# Nanobody substitutions against a RimI-like acetylase

The target is a ribosomal protein S18 acetylase RimI-like enzyme from an unclassified Janthinobacterium, possibly a single domain of it.

Target sequence: MFLPDNLDSLHTYAAKLGSHALRCEAWVAQKLVGLIAIYCNDHGTRTAFISNVSVLPDWYNRGIATQLLARAIEEARLAGMHEIRLEVDQDNASAIGLYCKAGFGKVSGTAQSIFMQRCIRI

Starting nanobody: QVQLQESGGGLVQAGGSLRLSCAASGSRFRIAAWGWYRQAPGKEREFVATIGPGGGTDYADSVKGRFTISRDNAKNTVYLQMNSLKPEDTAVYYCAVDLDGQIGYGEEDIYWGQGTQVTVSS

Here is the predicted structure of the unmutated complex.
Amino acid sequence: MFLPDNLDSLHTYAAKLGSHALRCEAWVAQKLVGLIAIYCNDHGTRTAFISNVSVLPDWYNRGIATQLLARAIEEARLAGMHEIRLEVDQDNASAIGLYCKAGFGKVSGTAQSIFMQRCIRI
Amino acid sequence: QVQLQESGGGLVQAGGSLRLSCAASGSRFRIAAWGWYRQAPGKEREFVATIGPGGGTDYADSVKGRFTISRDNAKNTVYLQMNSLKPEDTAVYYCAVDLDGQIGYGEEDIYWGQGTQVTVSS
């Protein structure tokens, strides 16, 4: 199991009670410092959906969101998904930048938000 | 913050149907997933159905084939169509939402409705 330099652990589990999302969690010294939630239950379209990326403010700018996103993409691939989508506020330049670096592109939007998508290589 | 308002509960004879609705209101939120849960007297709250951002659905084994969850994103509303109702379906039914979050420390907890009573008589 690979562990990033700035984290004590990174693990993923299905959150079956509640939302049925896969949760990827980043931990330092028994403290949850970041998480990402991704839905992989649309087997008809095989499109995963990222619903949450959160990092505690004291832990910003340490690559934690990047590592969580990379793990979530891999989990979607293992779950048999062929693409990943998300919705992000138009004014969230930091998040949009993160997603662009991870290979997401804009596909549509509204006045307040945009949808971004990437393919998952098999 | 989001507020949930459930409706459509009531008394129905076994074999009958009911349609539950739950509408979300509030400022500046997006819903990733909806769920329906139920709690009979003296029992723990149990999962009934969920619908994810892309429309993927999951059901408890006890309701598969009888219950259908659907969502209307334009109205921020989820529905539970309950057919072939049985006395063991008698419970308080709760809707739940998982909000779509952004990079940062957004609130990612499940939000719950107040519940609506469904009573199925023999």

The site comprised strands and neighbouring loops, including target H20, Y39, F49 and S51 and the acidic pair E87 and D89. Numbering is sequential along each chain and follows no antibody scheme. All structures and changes in binding reported here were computed, not measured.

## 1. A33N, D100N and G104S

In the binder, CDR1 A33 packed against target Y39. In CDR3, D100 lay against target S51, near the like-charged E87, while G104 grazed target S54, V55 and Y60. The combination was predicted to be deleterious. No reliable pose emerged, and no single substitution could be blamed.

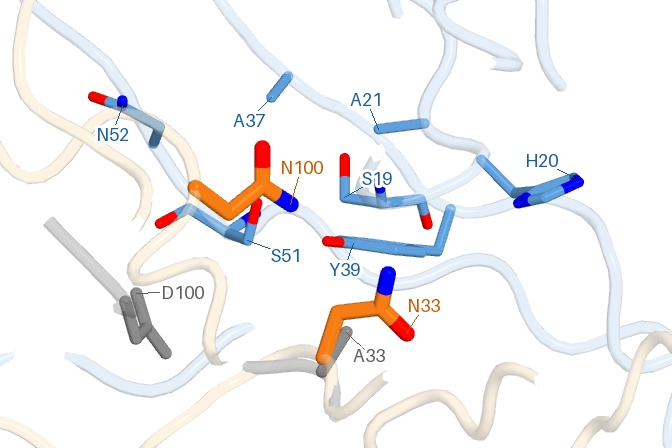
D100N and A33N overlaid on the earlier pose near target Y39 and S51, with old side chains gray, new ones orange and target residues blue. Dashes in these pictures mark polar contacts in a single prediction; the text follows the consensus of the predictions, so the two can differ.

## 2. D58N

D58 of CDR2 packed against target H20 and hydrogen-bonded to N41. Its amide counterpart gave a poorer predicted binder, with no dependable pose. Since the shape was nearly unchanged, the negative charge may have mattered.

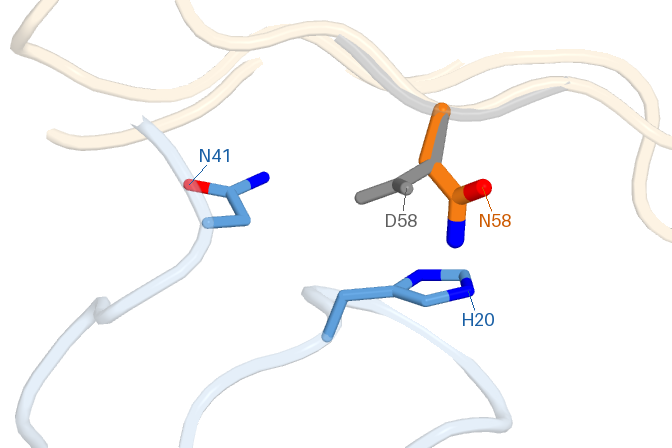
D58N overlaid on the earlier pose, beside target H20 and N41.

## 3. Y105F

Y105 of CDR3 only brushed target V55 and Y60. Removing its hydroxyl was predicted to be neutral, and the running best stood. F105 settled against target L32, V33, G34, S54, V55 and L56, but binder Y37 lost its packing with target G18, and binder D58 its hydrogen bond to target N41. Gains and losses may have cancelled.

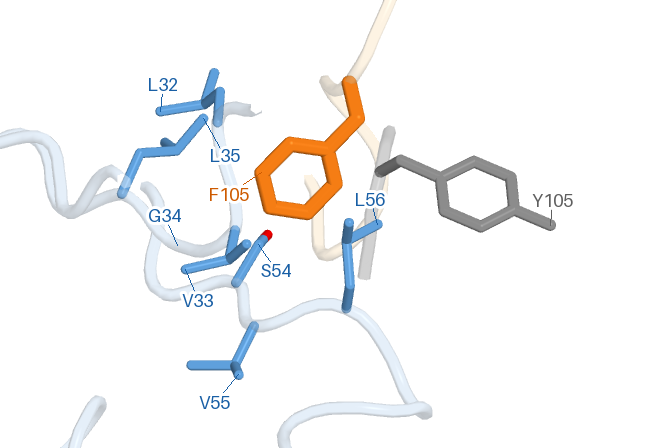
Y105F near target L32, V33 and L56, with the old binder overlaid on the new pose.

## 4. D98N and L99Y

Within CDR3, D98 hydrogen-bonded to target S19 and Y39, and L99 scarcely reached target S51. The predicted effect was negative. The variant could not be placed confidently; either the lost charge or the added ring could have been responsible.

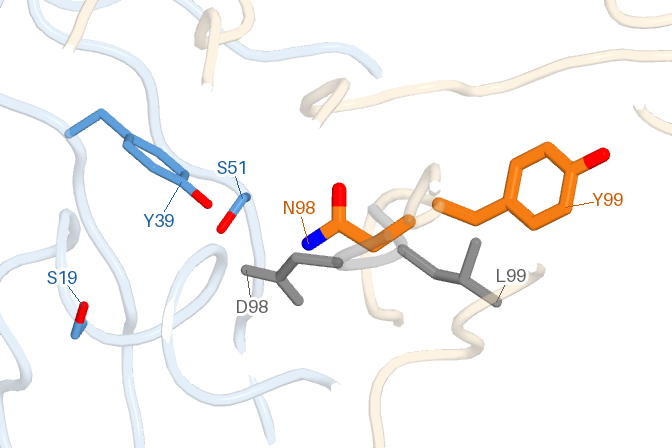
D98N and L99Y with target S19, Y39 and S51.

## 5. G56W

G56 of CDR2 made only glancing contact with target N41 and D42. Tryptophan was predicted to be beneficial, and this variant became the running best. W56 packed against target H20, N41 and D42. The broad indole probably covered surface that glycine had left bare, outweighing the same Y37 and D58 losses seen in variant 3.

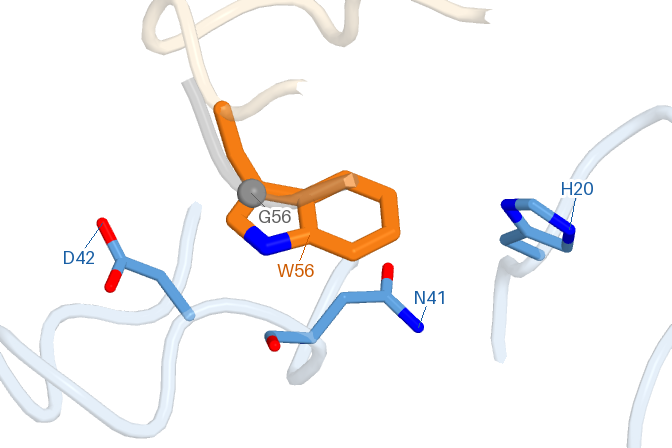
G56W with target H20, N41 and D42.

## 6. R30S, D98E and D109E

Binder R30, in CDR1, formed salt bridges with target E87 and D89. In CDR3, D98 hydrogen-bonded to target Y39, and D109 paired with target R23. The variant was a much poorer predicted binder and had no credible pose. Losing the arginine's charge was a plausible cause, though not an isolated one.

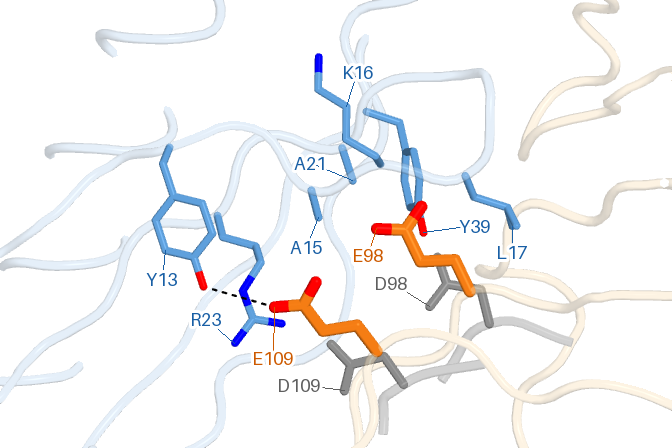
D98E and D109E near target K16, R23 and Y39.

## 7. G54K

G54 of CDR2 had no lasting contact with the target. Lysine there was predicted to be strongly deleterious. No reliable pose remained, and the contacts did not explain why; the loop may have needed glycine's backbone freedom.

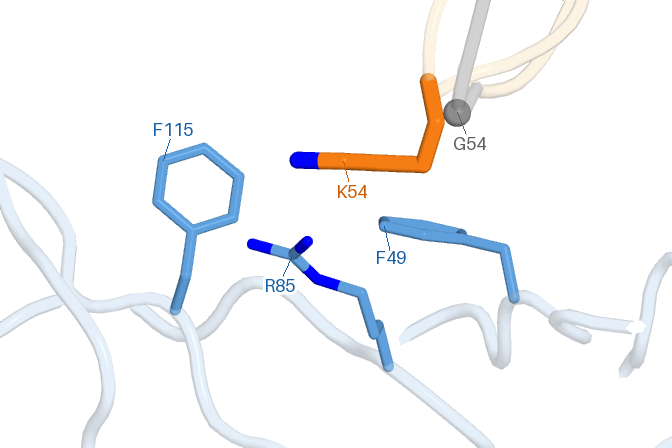
G54K near target F49, R85 and F115.

## 8. D98F and G101Y

Binder D98 hydrogen-bonded to target Y39, while G101 of CDR3 lightly touched target N52. The predicted effect was sharply negative. The pose became uncertain, perhaps because two aromatic rings crowded a close, polar contact.

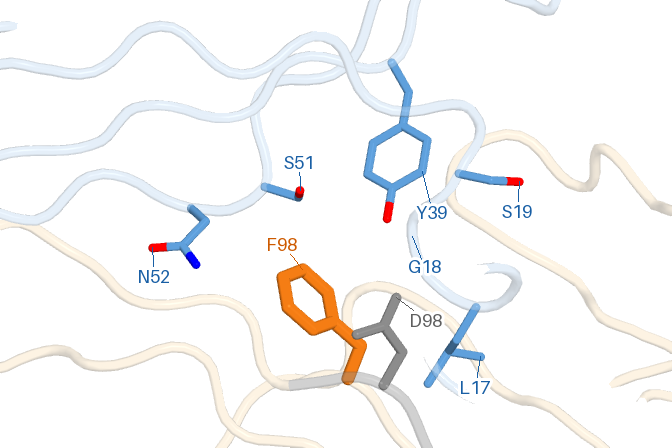
D98F near target S19, Y39 and S51.

## 9. R30L

Binder R30 packed against target E87 and paired with both E87 and D89. Leucine alone made a far poorer predicted binder, without a trustworthy pose. A hydrocarbon side chain cannot balance carboxylates, so the salt bridges were probably important.

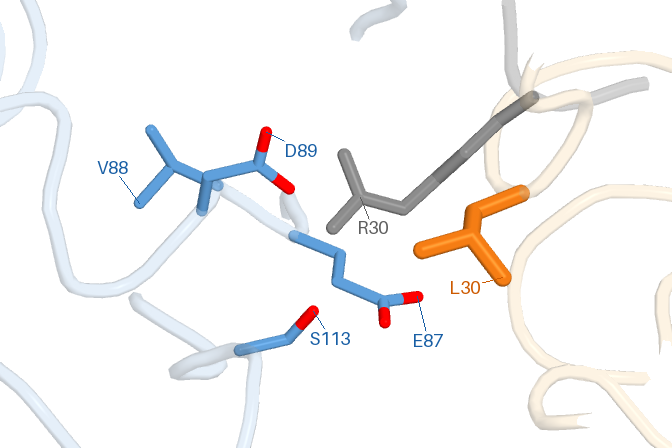
R30L with target E87, V88 and D89.

## 10. A32I, D58R and D100A

All three binder residues made marginal contact: A32 of CDR1 with target Y39 and S51, D58 with target H20, and D100 with target S51. Together the substitutions were predicted to be deleterious. Yet I32 packed against Y39, R58 packed and hydrogen-bonded with H20, and A100 still grazed S51. These contacts did not account for the decline.

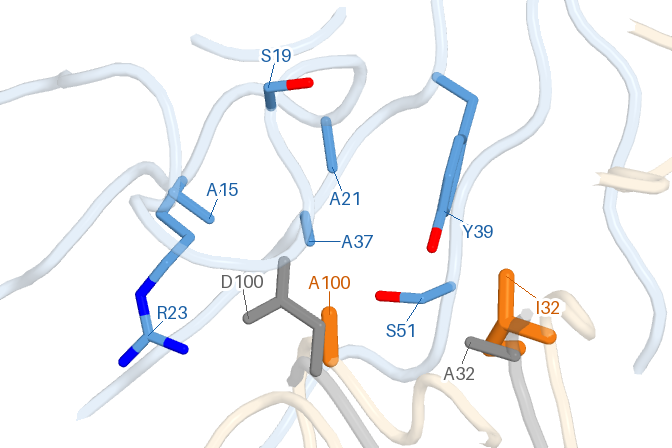
D100A and A32I near target Y39 and S51.

## 11. A33W and D98V

Binder A33 and D98 both met target Y39, by packing and hydrogen bonding respectively. The predicted effect was strongly negative, and no convincing pose was found. Tryptophan may have overfilled the alanine's space, and valine could not supply the hydrogen bond.

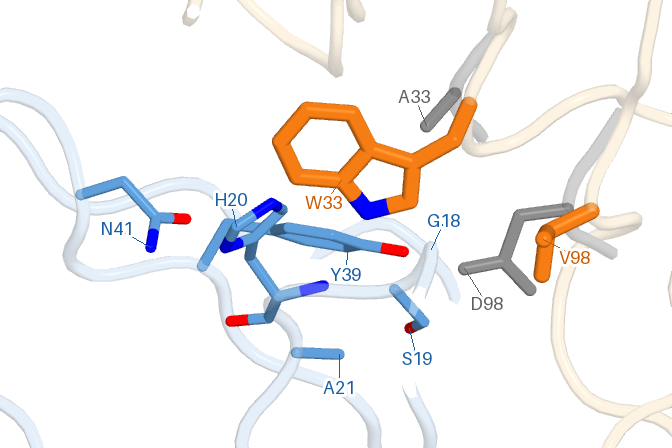
A33W and D98V near target H20 and Y39.

## 12. R30H

Binder R30 still bridged target E87 and D89 in the running best. Histidine was predicted to be highly deleterious and left the pose unresolved. Shorter and mostly uncharged, it presumably could not engage the acidic pair.

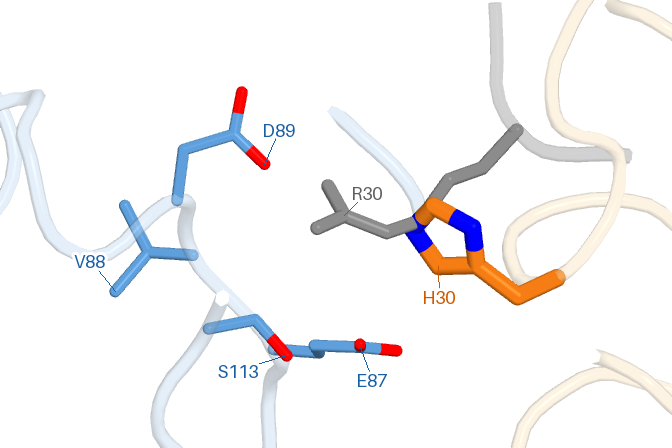
R30H overlaid on the earlier pose, beside target E87 and D89.

## 13. Y105L and D109E

Binder Y105 now had no stable target contact, while D109 formed a salt bridge with target R23. This variant was a better predicted binder and became the running best. L105 packed against target L32, V33, G34, L35, S54 and L56. E109 kept the salt bridge and, along with binder I110, gained packing against target K16. Leucine likely suited the largely nonpolar patch and glutamate offered more reach, but their contributions were not separated.

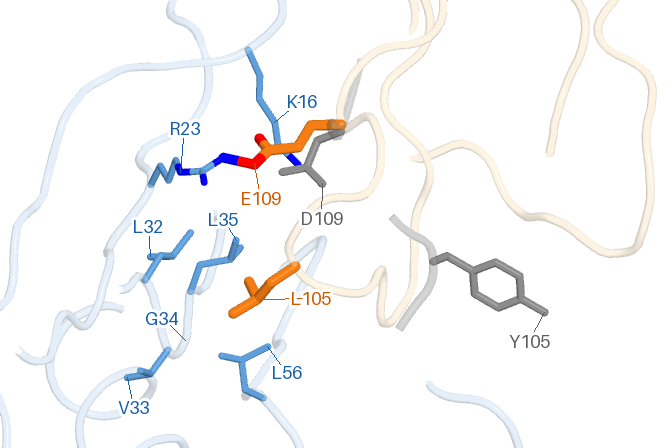
Y105L and D109E near target K16, R23, L32 and L35, with the old binder overlaid on the new pose.

## 14. R30K, T50L and G101T

Besides its salt bridges, binder R30 hydrogen-bonded to the target E87 backbone. T50 of CDR2 packed against target H20, and binder G101 shared a backbone hydrogen bond with target S51. The predicted effect was heavily negative.

K30 retained only packing against E87. L50 added target L17, and T101 added a hydrogen bond to target N52, while binder D58 and D100 lost packing with target H20 and F49 respectively. The missing salt bridges suggested that charge alone could not replace arginine's forked guanidinium, although lysine was not tested singly.

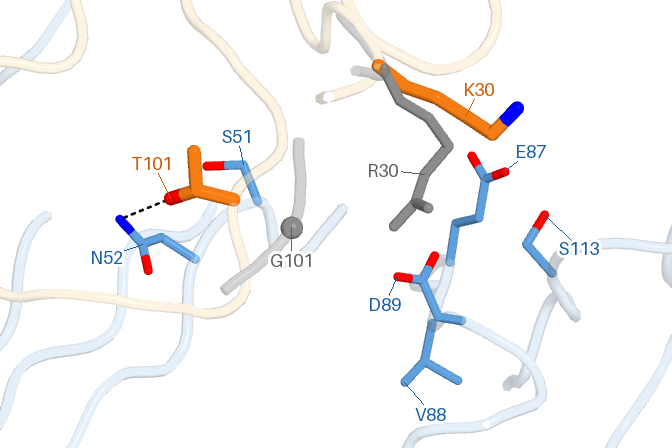
R30K and G101T with target S51, N52, E87 and D89.

## 15. A96W

A96, at the base of CDR3, skimmed target L17. Tryptophan gave a much poorer predicted binder. W96 reached target H20, but binder T50 and D58 lost their packing there, and binder D98 lost target L17. The ring apparently displaced existing contacts.

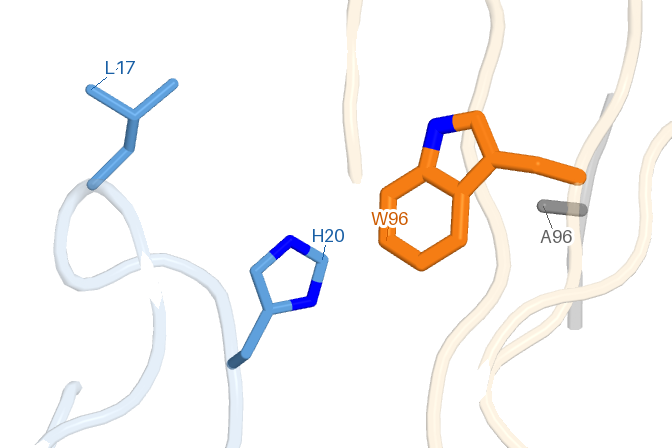
A96W with target L17 and H20.

## 16. D98P, D100Q and L105V

Binder D98 packed against target K16 and L17, with a salt bridge to K16 and a hydrogen bond to Y39. D100 lay against target F49 near E87, and L105 covered the patch around target L32. The set was predicted to be severely deleterious.

The pose shifted: P98 hardly reached Y39, V105 lost steady contact, and Q100 bonded through its backbone to target N52. Despite other new contacts, binder F47, G101 and E109 lost their respective interactions with target H20, S51 and R23. Proline's lack of a polar side chain and valine's shorter reach may both have contributed.

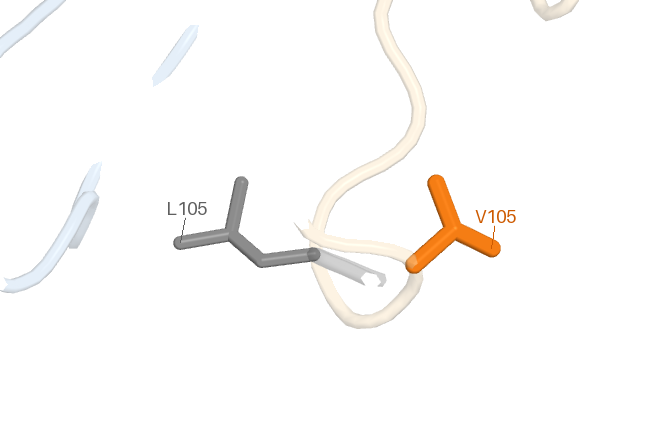
L105V, with the old binder overlaid on the new pose and no target residue near enough to draw.

## 17. D100N, I103Q and I110L

In CDR3, D100 packed against target F49 near the like-charged E87, I103 made backbone hydrogen bonds to target N52 and S54, and I110 packed against target K16 and L17. The predicted effect was positive, and all three substitutions were kept.

N100 retained F49 and hydrogen-bonded to E87, plausibly relieving repulsion, although D100N had also appeared in the poorer variant 1. Q103 bonded to the target S51 backbone and packed against N52, while L110 preserved isoleucine's contacts. Binder F47 and G104 gained contacts, whereas binder R30 lost its bond to the E87 backbone and D98 its packing with L17. No substitution could be credited alone.

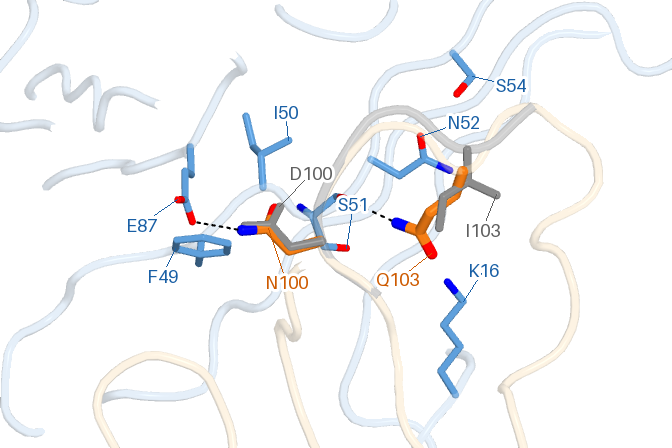
D100N and I103Q with target F49, S51, N52 and E87.

## The resulting design

Variant 17 was the best overall, carrying G56W, D100N, I103Q, Y105L, D109E and I110L. It was a far better predicted binder than the starting nanobody, with a confidently modelled interface.

Final sequence: QVQLQESGGGLVQAGGSLRLSCAASGSRFRIAAWGWYRQAPGKEREFVATIGPGGWTDYADSVKGRFTISRDNAKNTVYLQMNSLKPEDTAVYYCAVDLNGQQGLGEEELYWGQGTQVTVSS

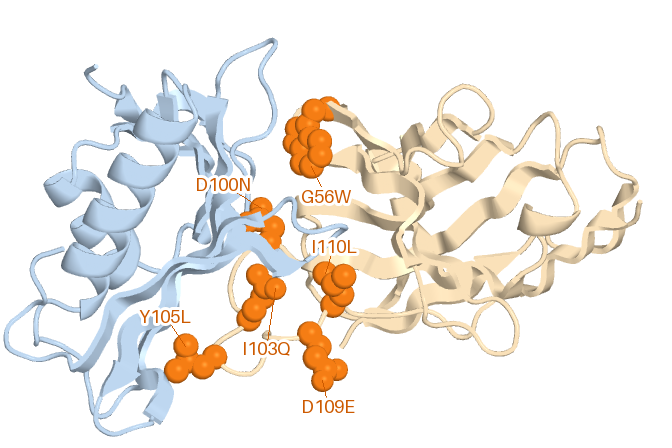
The final complex, with the target pale blue, the binder pale orange and side chains differing from the start as orange spheres.

## What the target wants from a binder

The predictions favored arginine at binder position 30, facing target E87 and D89, and tryptophan at 56, covering target H20, Y39, N41 and D42. Aspartate at 58 was preferred to asparagine beside target H20. Aspartate at 98 paired with target K16 and Y39; every variant replacing it fared worse, though each carried other substitutions.

On evidence from combinations, the predictions also favored leucine at 105 against the nonpolar patch around target L32, and neutral amides at 100 and 103 near target E87 and S51. Glycine at 101 supplied a backbone bond to target S51.

The changes to avoid were replacement of binder R30, lysine at 54 and tryptophan at 96, and, less certainly, larger side chains at 33 and 101. Added bulk was predicted to help where it appeared to cover open surface, and to harm where it displaced established contacts.